# Substitutions in a minibinder against a Desulfovibrio cation transporter

The target is a cation transporter from Desulfovibrio, or possibly one domain of it.

Target sequence: MKALHLLKYVRSFVDGRVRIRHPALHDASVAALAEARMKTIAGVASVECNPVSGSVLITYDSKIIPKDRLFAIGEAWAVYLDKVKTGKAADVPEF

Starting binder: NNKDVVTEEQIKLLIELIEKRTKLVLEVEKYGPFSEEGVTRFLNSLLKYAKKHLSKELFEIFKDVILSAKEDFKKLGYEIILN

The predicted pose of the binder on its target:
């Protein structure tokens, strides 16, 4: 399982519901982009960013998004957010 | 069993521990109140287990997860004391 970048930021997880906290999500424009793009992923039911806490709460249909795919998507986003936080050029993940 | 090497088995264990602490918060939210001592004891038992079985890197991650849980419980009115 390739999720080591993601796991640093996971704060809660149960089947169908995951909450992430990342420093880059304190930036409202970064949070808005993440929210808008994650909502387009088939199987994602809701995406709620909170720039005050730097968090995002994602609910999803685990029959459409099995755990391995969820962690792959999350890993790609964690890497992207790390690059954004350090000011590096980064391509927005696509799924 | 080399505790300092991050393995697939340890990653799975970390995820399971995160899930266990998440379920506790959800149960307290749904069925509360629970005893403050009981919640504290459960979280500290997860920390003890994680320290014994996870690599240093994964244990540091889990400590951050537990600190986040302490914040969640504070919002529910619990003062959690972590060892």

Every structure and statement about binding here comes from computation rather than experiment.

## T22I

What happens when T22, in the binder's first helix, becomes isoleucine? The design is predicted to bind far worse. Threonine nestles against target S12, F13 and V14 and hydrogen-bonds to the F13 backbone, whereas the isoleucine design cannot be placed reliably. The missing hydroxyl is a likely cause.

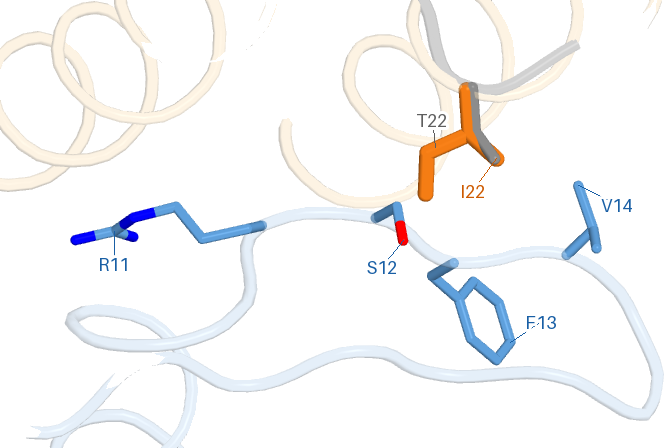
T22I overlaid on the earlier pose, with the old side chain gray, the new one orange and target R11, S12, F13 and V14 blue. Only one of the repeated predictions is pictured each time, with dashes for its possible hydrogen bonds; the text follows the consensus of the predictions, so the two can differ.

## L26V and I61Q

How does the binder fare with L26V in helix 1 and I61Q in helix 3? The predicted effect is strongly negative. L26 normally rests on target V14, and I61 on target L7 and K8. With one shortened and the other made polar, no convincing complex forms, and either substitution could be responsible.

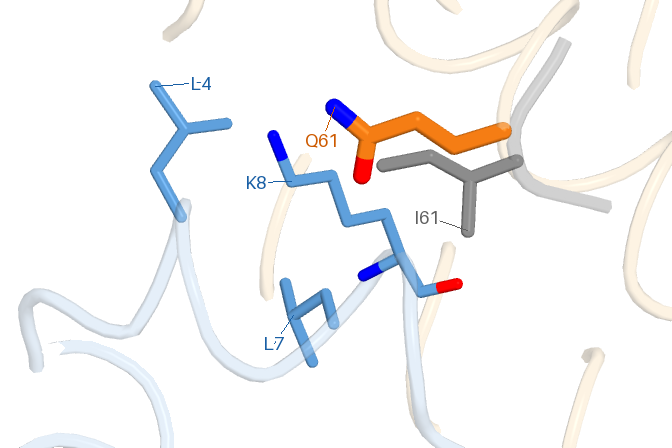
I61Q with target L4, L7 and K8.

## I15M

What does I15M do in helix 1? It is predicted to worsen binding. Isoleucine contacts target M1, L7, F13 and F71, and methionine keeps all but M1. Farther away, binder S68 leaves target R11 and binder D72 loses its salt bridge to target R19, although binder R21 also escapes that arginine's like charge. The longer, flexible side chain may seat the whole binder differently.

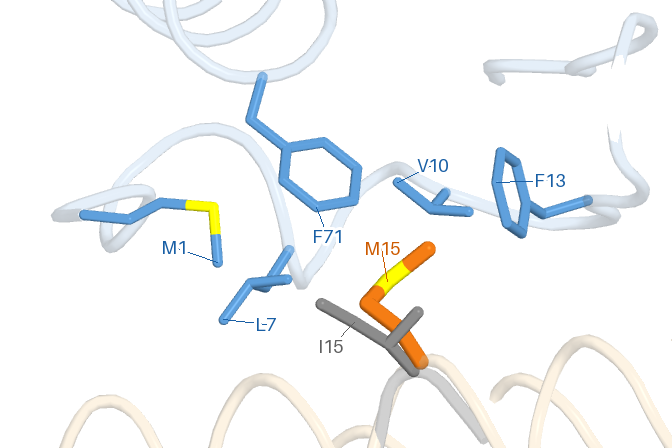
I15M with target M1, L7, V10, F13 and F71.

## E19K and D64Q

What follows from pairing E19K in helix 1 with D64Q in helix 3? Predicted binding is about the same, so the starting design remains the current lead. Lysine keeps glutamate's contact with target F13, loses V14 and sits near the positive target K67. Binder I15 loses target L7, while position 64 only grazes target R11 before and after. The substitutions may each be neutral, or they may cancel.

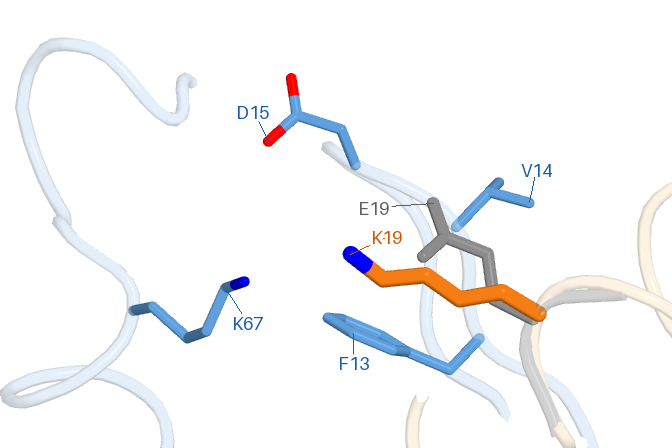
E19K with target F13, V14, D15 and K67.

## E19Q

And if E19 becomes glutamine instead? This design is predicted to bind better and becomes the current lead. Q19 stays on target F13 but leaves V14, and binder I15 again loses target L7, so the contacts do not explain the gain. Perhaps a neutral amide sits more comfortably than a charge beside the aromatic ring.

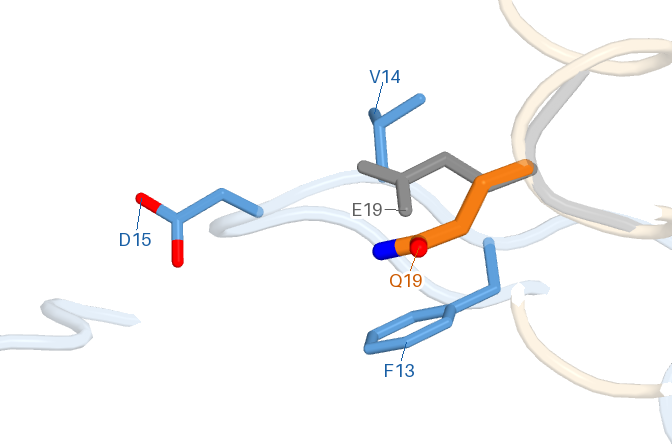
E19Q with target F13, V14 and D15.

## L14K

With Q19 in place, what does L14K do in helix 1? Predicted binding is far worse. Leucine lies against target L7, and with lysine the binder finds no dependable position. Burying a charge against that nonpolar side chain is probably costly.

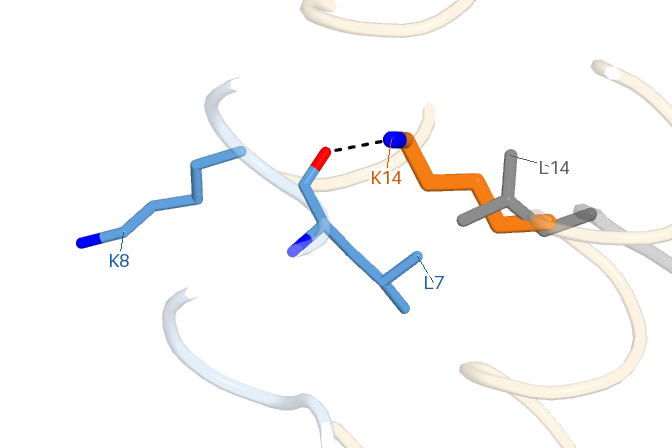
L14K with target L7 and K8.

## E8K and Q19R

How do E8K and Q19R, both in helix 1, play out together? Their predicted effect is strongly negative. E8 hydrogen-bonds to the backbone of target M1, while lysine there makes no lasting contact. The new arginine still meets target F13, but binder R21 comes off target S12. The lost hydrogen bond may contribute, though the pair does not isolate it.

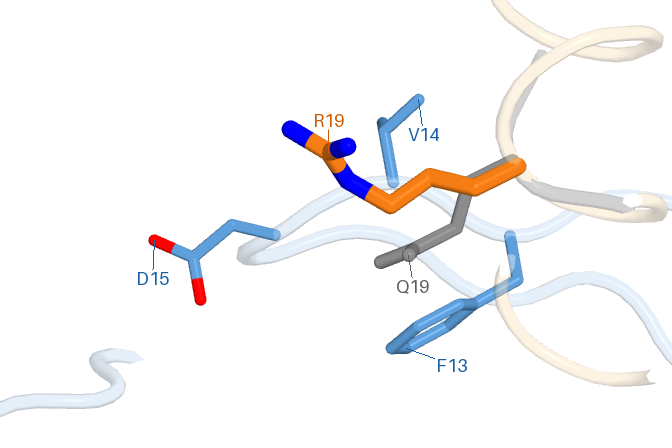
Q19R with target F13, V14 and D15.

## E8D and L14F

What if E8D shortens the acid while L14F introduces a ring? The design is predicted to bind far worse. Aspartate retains the bond to target M1, and phenylalanine still meets target L7, but the surrounding packing shifts. Binder I18, R21 and I61 lose target V10, S12 and L7 respectively, while binder I11 gains target L7 and binder V65 gains target R11. Either the shorter reach or the extra bulk could be displacing the helices.

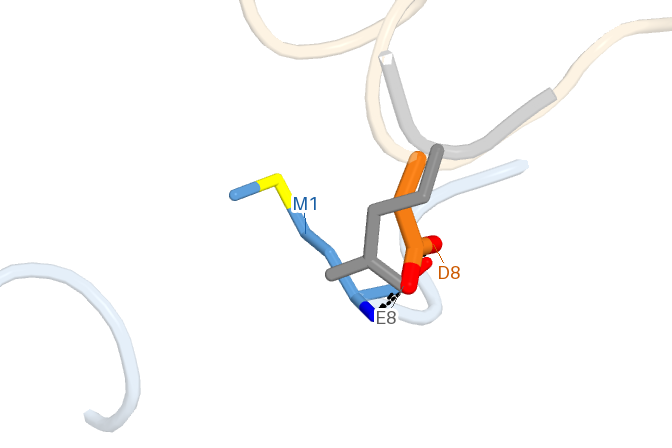
E8D with target M1.

## V6L and I18L

What comes of V6L in a binder loop together with I18L in helix 1? Binding is predicted to be much worse. V6 only skims target L4, whereas I18 sits on target V10 and S12, and the new design has no reliable bound arrangement. That makes the altered branching at position 18 the likelier cause, though an unproven one.

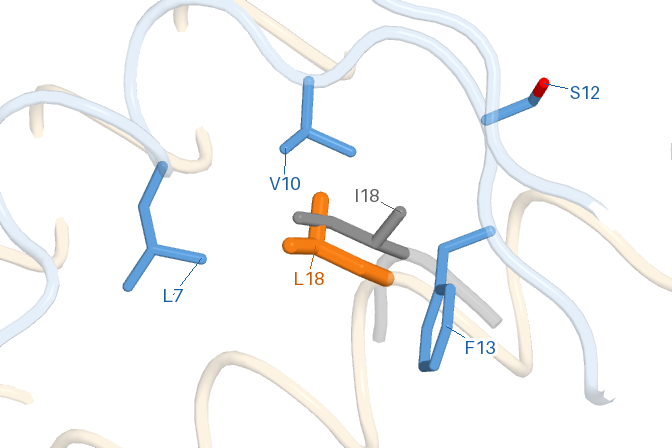
I18L with target L7, V10, S12 and F13.

## L14Q

How does the uncharged substitution L14Q compare with the current lead? The predicted effect is strongly negative. Glutamine still reaches target L7, which gains binder I11 as a neighbour and loses binder I61. Taken with the lysine and phenylalanine designs, this suggests that the site needs a nonpolar side chain, possibly one of leucine's size.

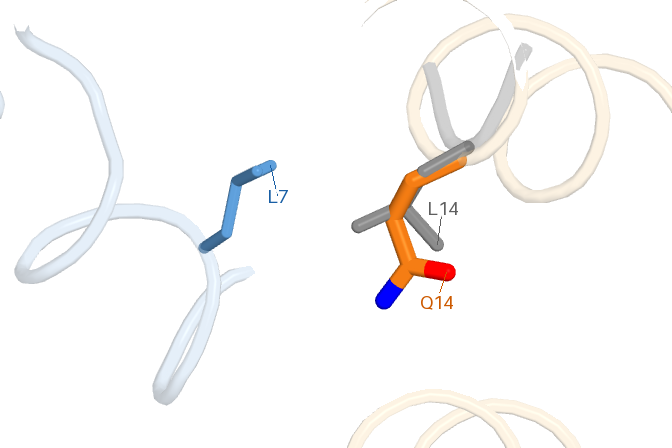
L14Q with target L7.

## L58V and E71M

What happens when helix 3 takes both L58V and E71M? The pair is predicted to bind far worse. Position 58 loses a faint touch on target L4, and position 71 loses its salt bridge to target R21. Binder I15 picks up target L7 and binder I61 target L4, but binder R21 leaves target S12. The broken charge pair is a plausible cause, although L58V may share the blame.

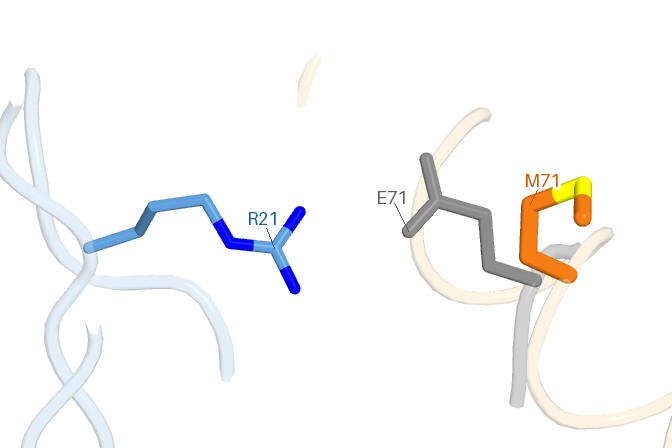
E71M with target R21.

## E8L

What does E8L do on its own? The design is predicted to bind worse. Leucine merely brushes target M1, and its side chain cannot hydrogen-bond to the backbone as glutamate can. This single substitution suggests that the polar link is useful.

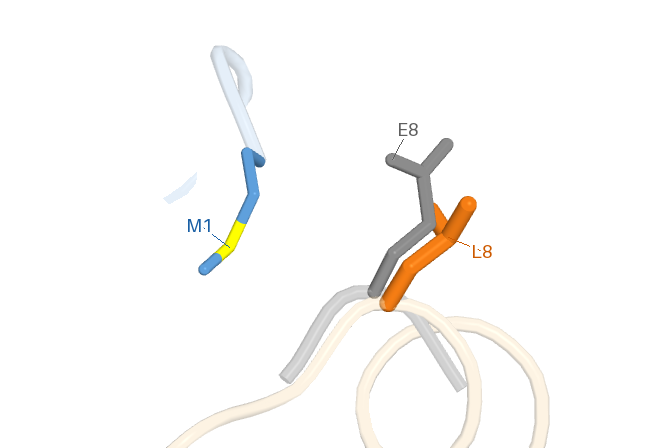
E8L with target M1.

## L26K

How does helix 1 respond to L26K? Predicted binding worsens sharply. Leucine covers target V14, but lysine leaves the complex poorly defined. As the earlier design containing L26V also hints, this site seems to want a sizeable hydrophobic partner.

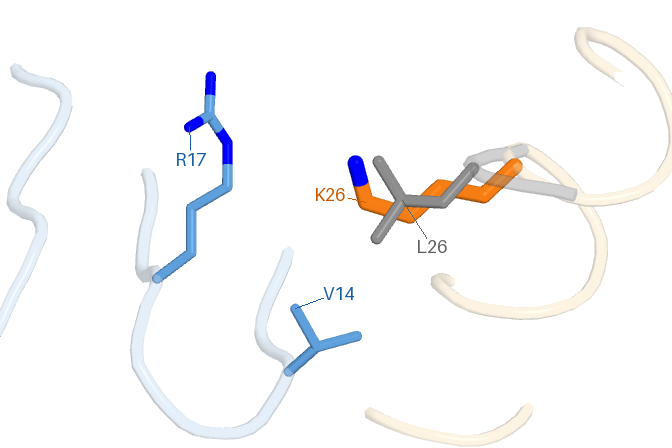
L26K with target V14 and R17.

## E16K

What about reversing a charge in helix 1 with E16K? The predicted effect is positive, and K16 joins Q19 in the current lead. Neither glutamate nor lysine makes a persistent contact with the target. Longer-range electrostatics or a change within the binder might be involved, but the contacts offer no explanation.

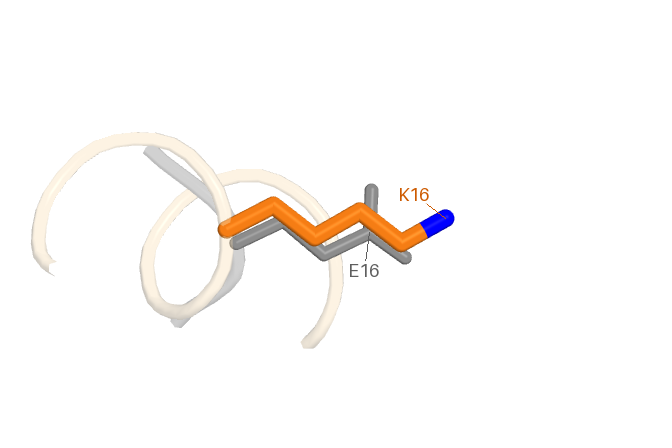
E16K, with no target residue near enough to draw.

## V28A and K56R

Where do V28A in helix 1 and K56R in helix 3 take the design? It is predicted to bind better, and both pass into the current lead. Neither position engages the target before or after, so the gain is presumably indirect and cannot be assigned to either one.

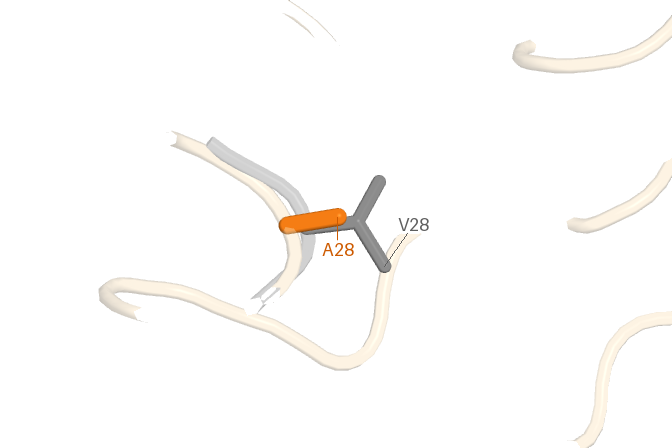
V28A, with no target residue within drawing range.

## I61E

What is the effect of I61E in helix 3? The design is predicted to bind far worse. Isoleucine leans on target L7 and K8, and with glutamate no trustworthy placement emerges. An acid might seem a natural partner for that lysine, but this design and the one containing I61Q suggest that nonpolar packing matters more.

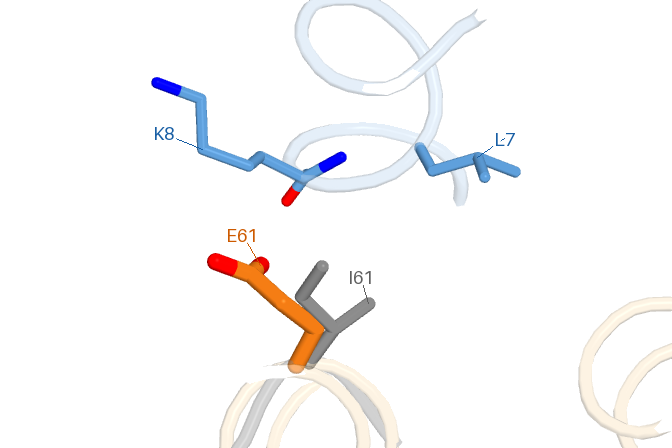
I61E overlaid on the earlier pose, with target L7 and K8.

## L76M

How does L76M, farther along helix 3, turn out? Its predicted effect is negative. Neither side chain holds a contact with the target, so the interface leaves this result unexplained.

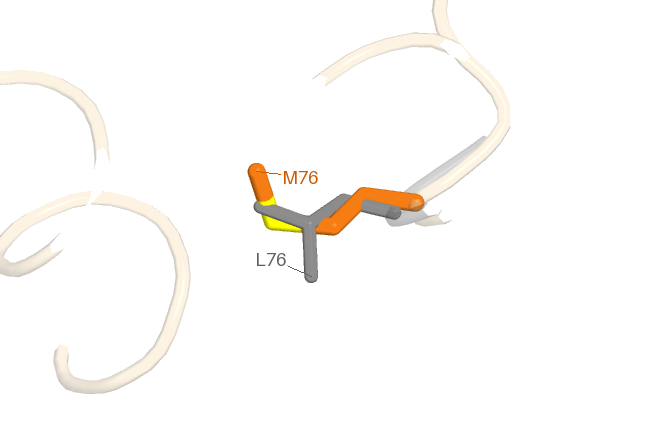
L76M, with no target residue close enough to show.

## T22V

What if T22 becomes valine, which has nearly the same shape? Binding is predicted to be far worse. Threonine's fit against target S12, F13 and V14 gives way to an uncertain complex. Valine essentially swaps the hydroxyl for a methyl, so together with T22I it points to the hydrogen bond with the target F13 backbone as the important feature.

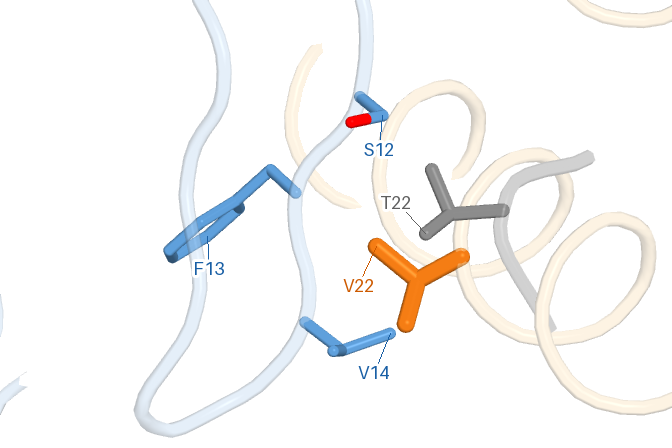
T22V overlaid on the earlier pose, with target S12, F13 and V14.

## The resulting design

The best design carries E16K, E19Q, V28A and K56R, and is predicted to bind far better than the starting binder.

Final sequence: NNKDVVTEEQIKLLIKLIQKRTKLVLEAEKYGPFSEEGVTRFLNSLLKYAKKHLSRELFEIFKDVILSAKEDFKKLGYEIILN

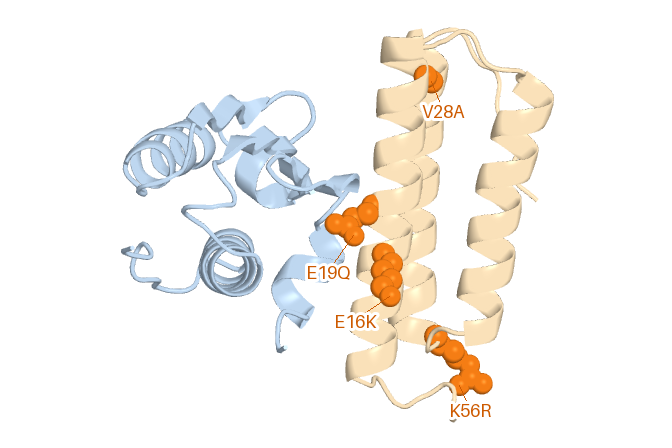
The final complex, with the target pale blue, the binder pale orange and the side chains that differ from the start as orange spheres.

## What this target wants

The predictions favor a first helix that combines nonpolar packing with hydrogen bonds to the target backbone. Binder position 22 wants threonine, which bonds to target F13, while binder R21 bonds to target R11. Nearby, binder I15, I18 and L26 cover target M1, V10, F13, V14 and F71. Leucine at binder position 14 and glutamate at 8 are also worth keeping, although their starting contacts are not evident in the final model. At binder position 19, neutral glutamine does best among the residues tried.

On helix 3, the predictions favor hydrophobic I61 against target L7 and K8. They also support keeping the acids E71 and D72 opposite target R21 and R19, though neither is tested alone.

They disfavor removing the hydroxyl at binder position 22, putting polar or charged side chains at 14, 26 or 61, and reshaping the isoleucine at 15 or, less certainly, 18. Apart from E19Q, the predicted gains come from positions without direct target contact, but L76M shows that such positions can carry a cost too.